# Designing a nanobody against a KilA-N domain protein

The target was a bacterial KilA-N DNA-binding domain-containing protein: MNNIVKFEEVEKKIINLRKQKVIIDSDVAKLYGVETRDVNKAVKNNLDKFPVGYIYELTAGELDNLRGEFSTTKFSKTRALPKAFTEKGLYMLATIIKSKRAT

The starting nanobody, numbered sequentially along the chain like the target: DVQLQESGGGLVQAGGSLRLSCAASGSVTFDLLAGWWRQAPGKEREFVARITVLIFIELADSVKGRFTISIDSAENTLALQMNRLKPEDTAVYYCFAEDGGDYWGQGTQVTVSS

Every structure and binding effect here is a computational prediction, and none was measured in an experiment.

1. The model said I51Y/V53L/D99Q weakened the interface relative to the starting design, our first parent. In that nanobody, the CDR2 residues I51 and V53 lay against the target's F7 and its L90/Y91 pair, respectively, while D99 in CDR3 formed a salt bridge with target K98. The variant could not be placed reliably. Extra bulk in CDR2 or the loss of charge pairing could each have been responsible.

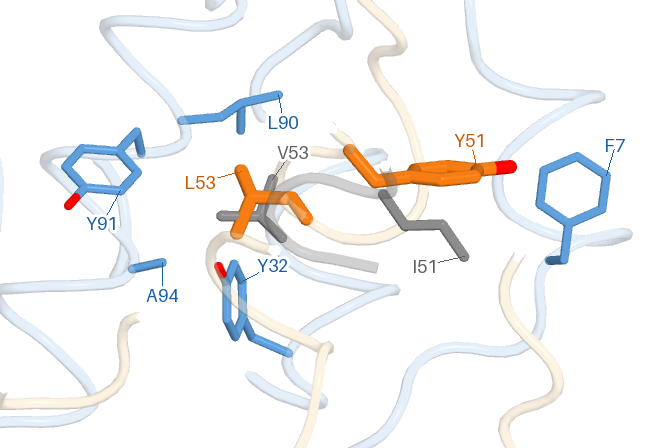
V53L and I51Y near target F7, L90 and Y91, with old side chains in gray, new ones in orange and target residues in blue. Each close-up shows one of several predicted models, with close polar atoms joined by dashes; the text goes by what most predictions agree on, which may be fewer bonds.

2. In the T52Y/V53W/D99Y variant, predicted recognition of the target was poorer than in the parent. T52 in CDR2 had hydrogen-bonded to target E87 and rested against Y91. No dependable binding mode emerged, perhaps because two neighboring aromatics crowded a space that had held small side chains. Tyrosine at 99 also gave up the negative charge.

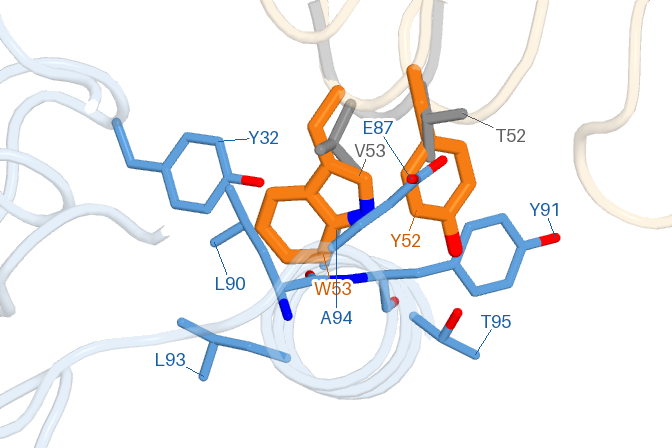
V53W and T52Y, overlaid on the parent's pose, near target E87, L90 and Y91.

3. According to the structural model, L33P/I55N/I57S sharply decreased binding. In the parent's CDR2, I55 sat among the target's V10, I14, I23, L31 and L90, and I57 touched F7. L33 in CDR1 only grazed target Y91. The variant's position was uncertain, but polar side chains are a poor match for such greasy surroundings, and proline may have distorted CDR1.

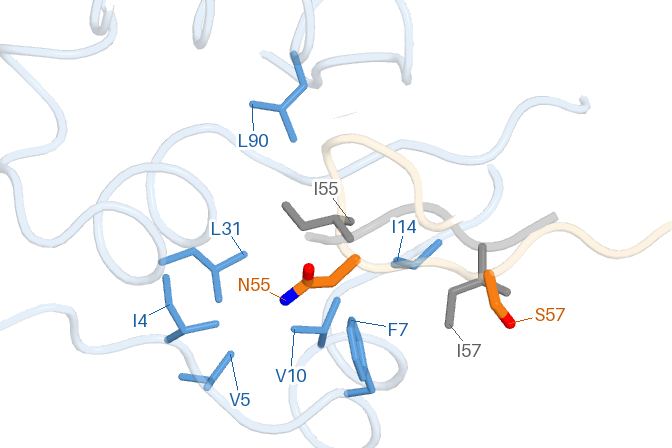
I55N and I57S, overlaid on the parent's pose, near target F7, V10, I14, L31 and L90.

4. Engineered into the parent, L32F/L33W/I51T was predicted to loosen binding. The nanobody's L32 had leaned on target A94, with L33 at the edge of Y91 and I51 against F7. The model did not settle on a complex. Two large rings in CDR1 may have been hard to accommodate, and threonine offered less hydrophobic surface than isoleucine.

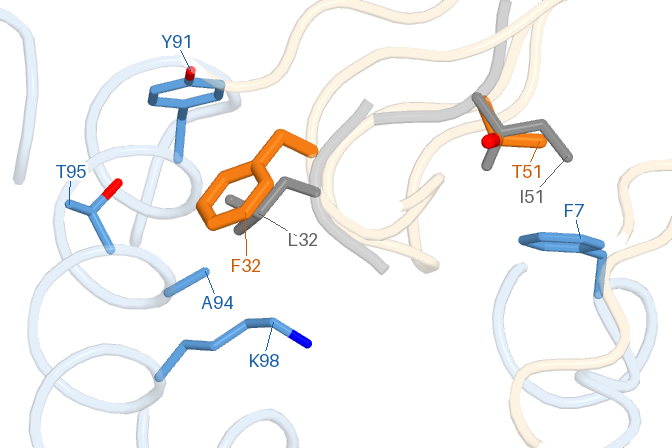
L32F and I51T near target F7, Y91, A94 and K98.

5. With L54G/E58K/E98D, the modelled binder held the target less firmly. These positions had contributed little direct contact: in CDR2, L54 brushed target F7 and V10 and E58 had no stable partner, while E98 in CDR3 hydrogen-bonded to target Y91. With no trustworthy structure for the variant, the contacts did not explain the decline.

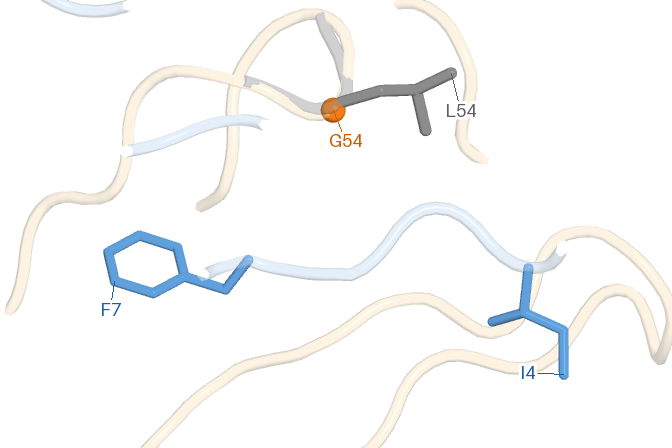
L54G near target I4 and F7.

6. The model said L54F/F56M weakened the interface. L54 had been peripheral, but F56 in CDR2 had spread its ring across the target's K21, T86, E87 and L90. The variant had no well-defined pose. Methionine is hydrophobic but flexible, and may have filled that site less well than a flat ring, though L54F could have contributed too.

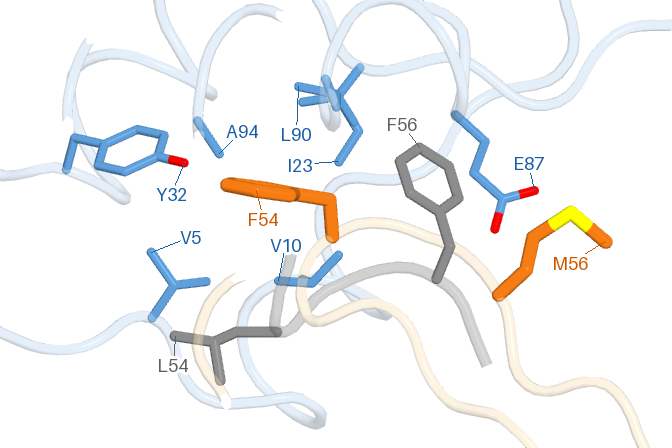
F56M and L54F near target V10, I23, E87 and L90.

7. In the V53I/F56M variant, computed recognition was poorer than in the parent. Isoleucine added one carbon where V53 had met target L90 and Y91, and the F56 ring was again removed. The resulting complex was too uncertain to tell which change mattered.

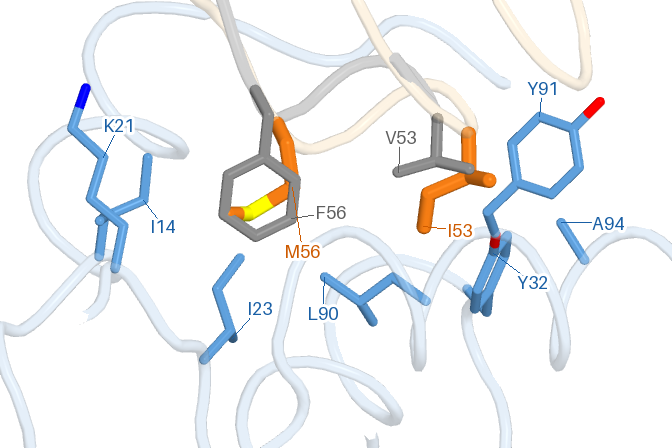
F56M and V53I near target K21, I23, L90 and Y91.

8. According to the structural model, L32F/F56M greatly decreased binding. It disturbed two loops at once, altering the CDR1 contact with target A94 and the CDR2 contact around L90, and yielded no reliable pose. Every variant carrying F56M had now lost ground, which suggested that the ring mattered, although the mutation was never tested alone.

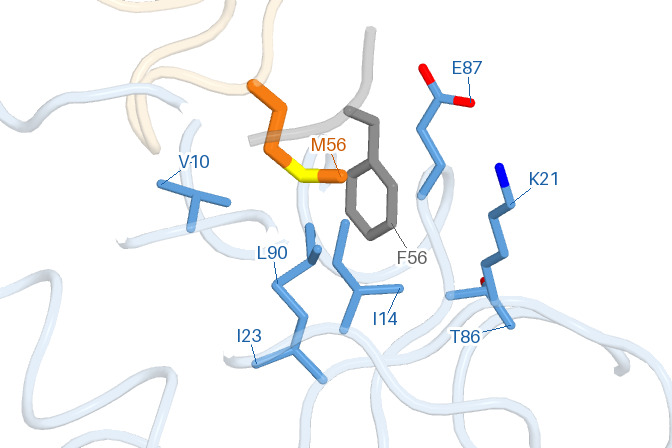
F56M near target K21, T86, E87 and L90.

9. Introduced into the parent, I51L/F56N/D99Y was expected to loosen binding. Leucine reshaped the side chain facing target F7, asparagine put a small polar group in place of the F56 ring, and tyrosine could not form a salt bridge with target K98. The model found no convincing placement, and the last two changes seemed the likelier causes.

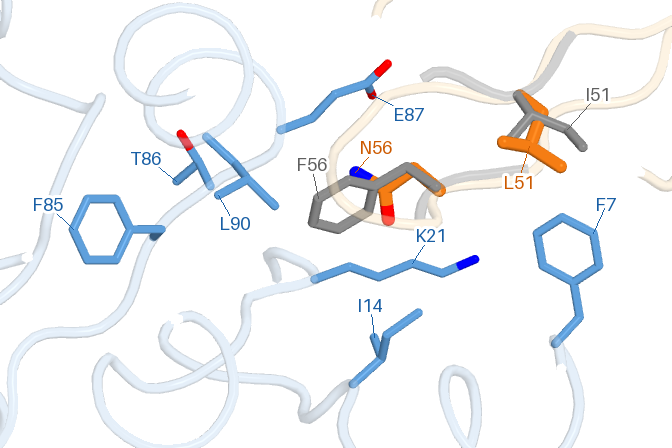
F56N and I51L, overlaid on the parent's pose, near target F7, K21, E87 and L90.

10. With D31E/I57F, the binder was predicted to hold the target far more firmly. D31 in CDR1 had lacked a lasting contact, whereas the longer E31 reached target K98 and R101 and formed salt bridges with both. I57 had touched only target F7, but F57 covered V5, K6, F7 and V10. The nanobody framework joined in as well: I71 packed against target V5 and made a backbone-to-backbone hydrogen bond with it, and D72 met target I4. Either mutation, or both, could have driven the gain. This variant became the parent.

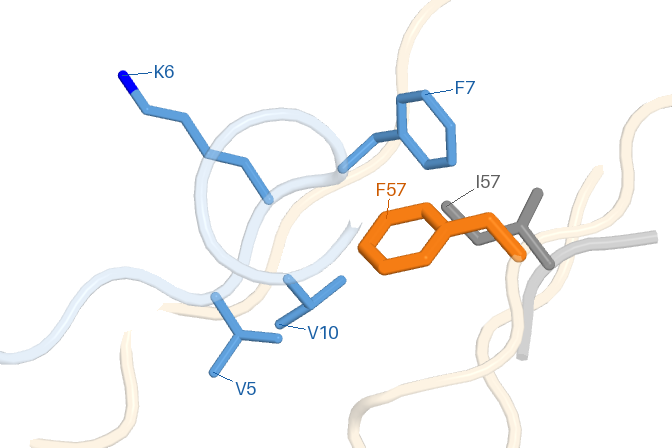
I57F near target V5, K6, F7 and V10.

11. The model said F57Y/D99F severely weakened the interface. Tyrosine added a hydroxyl to the ring that lay on target V5 through V10, and phenylalanine replaced an aspartate that had both packed and paired with target K98. No clear pose survived. Burying a hydroxyl without a partner can be costly, and losing the salt bridge was an equally plausible cause.

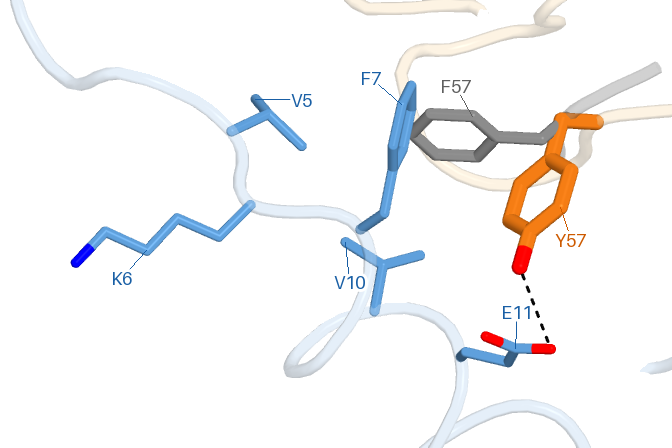
F57Y near target V5, K6, F7 and V10.

12. In the L33I/E98D/G100L variant, predicted recognition was improved over the parent. I33 packed against target Y91, which L33 had only skimmed, and the shorter D98 kept the hydrogen bond to that tyrosine. In CDR3, L100 reached target T95 and K98, where glycine had made no consistent contact. The nanobody's L32 also traded a contact with Y91 for one with K98. The added packing probably helped, and E98D, part of a weaker design in variant 5, was evidently acceptable here. All three mutations were carried forward.

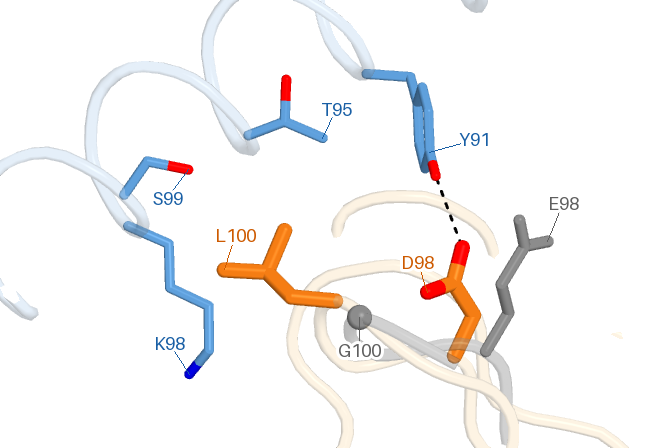
G100L and E98D near target Y91, T95 and K98.

13. According to the structural model, L32V/I51P/I55L markedly decreased binding. The parent's L32 spanned target A94, T95 and K98, and I55 nestled among V10, I14, I23 and L31, while I51 by now scarcely reached V5. The variant could not be positioned with confidence. Valine may have been too short at 32, leucine the wrong shape at 55, or proline disruptive at the base of CDR2.

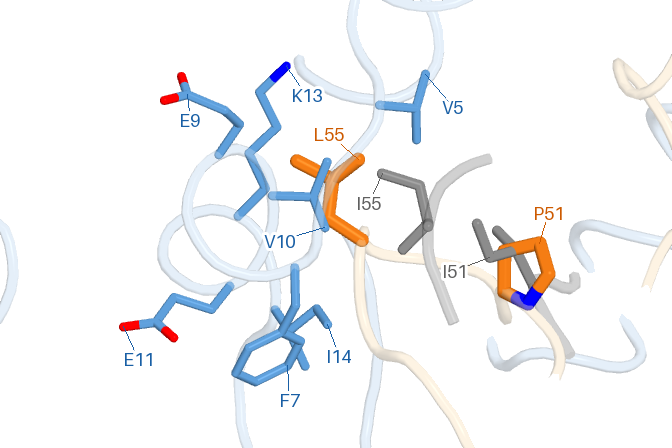
I55L and I51P, overlaid on the parent's pose, near target V5, F7, V10 and I14.

14. Built into the parent, E31V/I33A loosened predicted binding considerably. E31 had formed a salt bridge with target K98, but V31 made only a glancing contact with A94. A33 no longer reached target Y91. The nanobody's L32 also lost K98, and a new contact between I55 and target L90 did not compensate. CDR1 appeared to need its charge, its hydrophobic reach, or both.

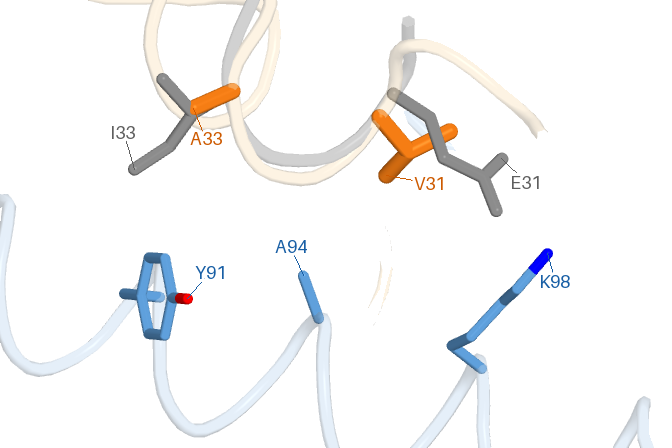
E31V and I33A near target Y91, A94 and K98.

15. With V53A/I55V, the modelled binder held the target more firmly. A53 gave up valine's contact with target Y91, kept L90 and gained a backbone hydrogen bond to target Y32. V55 retained target I14 and I23, exchanging V10 and L31 for L90. Nearby, the nanobody's R50 formed a salt bridge with target E87 and F56 extended onto V22 and I23, although L100 lost T95. Smaller side chains may have let CDR2 seat more closely. This became the new parent.

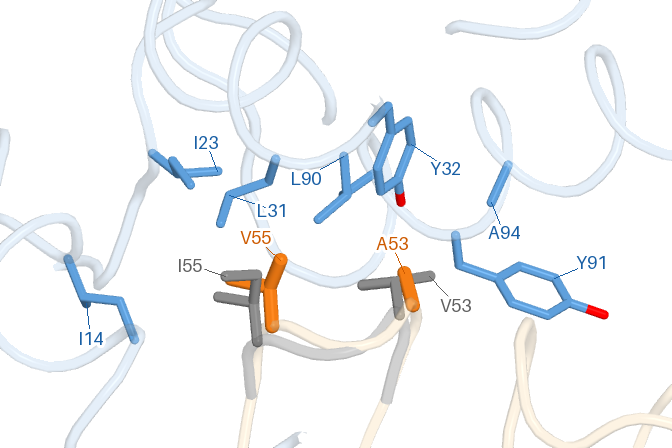
I55V and V53A near target I14, I23, Y32 and L90.

16. The model said A53L/V55Y substantially weakened the interface. L53 touched target L90 and Y91 but lacked the hydrogen bond to Y32, while Y55 left I23 and L90 to lie on V10, E11 and I14. The nanobody shifted: E31 moved to target N3 and I4, and L54 met F7. Its L32, R50 and F56 lost their respective contacts with target A94, E87 and K21. The added bulk probably pushed CDR2 out of its seat.

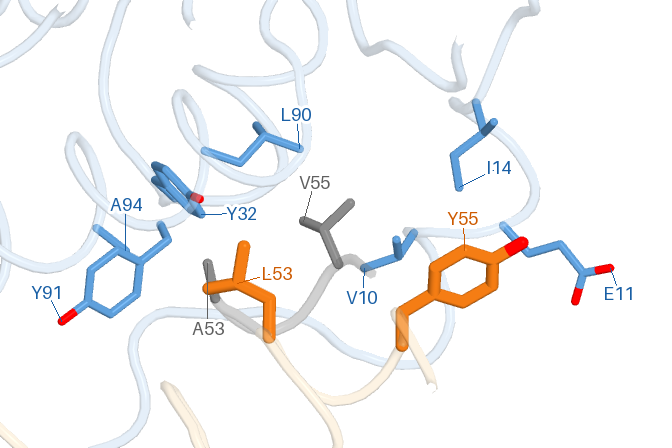
A53L and V55Y near target V10, E11, I14, L90 and Y91.

17. In the F56P/L100G variant, computed recognition was much poorer than in the parent. F56 had been engaging target I14, K21, V22, I23, T86, E87 and L90, and L100 had rested on K98. No credible pose remained. Proline could hardly cover the same surface and may have bent the loop, while glycine left no side chain to pack.

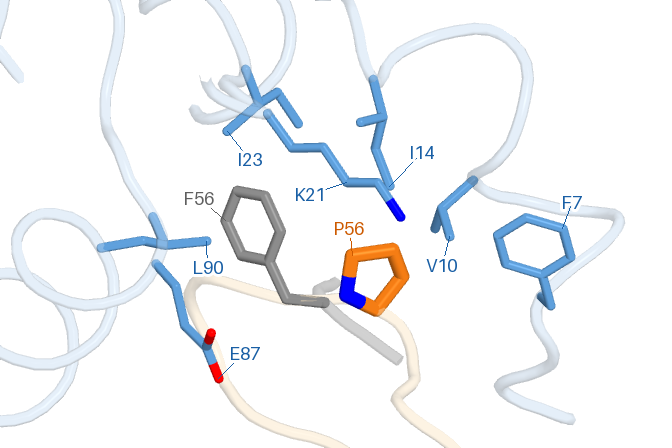
F56P, overlaid on the parent's pose, near target I14, K21, I23, E87 and L90.

The best design was variant 15, which carried D31E/L33I/V53A/I55V/I57F/E98D/G100L. It had a confidently modelled interface and was predicted to bind far better than the starting nanobody.

Its sequence: DVQLQESGGGLVQAGGSLRLSCAASGSVTFELIAGWWRQAPGKEREFVARITALVFFELADSVKGRFTISIDSAENTLALQMNRLKPEDTAVYYCFADDLGDYWGQGTQVTVSS

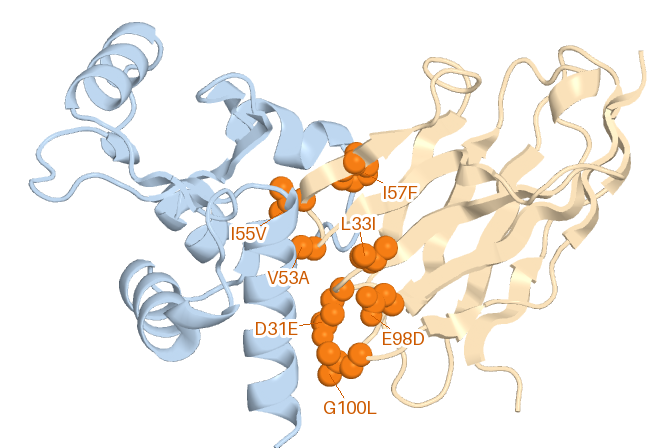
The final complex, with the target in pale blue, the nanobody in pale orange and side chains that differ from the start as orange spheres.

The predictions favor a binder that fits CDR2 snugly into the target's hydrophobic surface around I14, I23 and L90. That means phenylalanine at binder position 56, with small residues such as alanine at 53 and valine at 55, and with R50 and T52 pairing with target E87. A second phenylalanine at 57 covers target V5 through V10, beside backbone hydrogen bonds from framework I71 and S73 to target V5 and N3.

Along the target's helix from Y91 to R101, the models favor acidic residues at binder positions 31 and 99 to meet K98, with E31 also reaching R101. Aliphatic side chains at 32, 33 and 100 supply the packing, and D98 hydrogen-bonds to Y91.

The changes to avoid, on these predictions, are extra bulk at 52, 53 or 55, replacing the ring at 56, removing the charge at 31 or 99, and placing proline in CDR1 or CDR2. Every variant combined several mutations, so these preferences are inferred from patterns rather than established one residue at a time.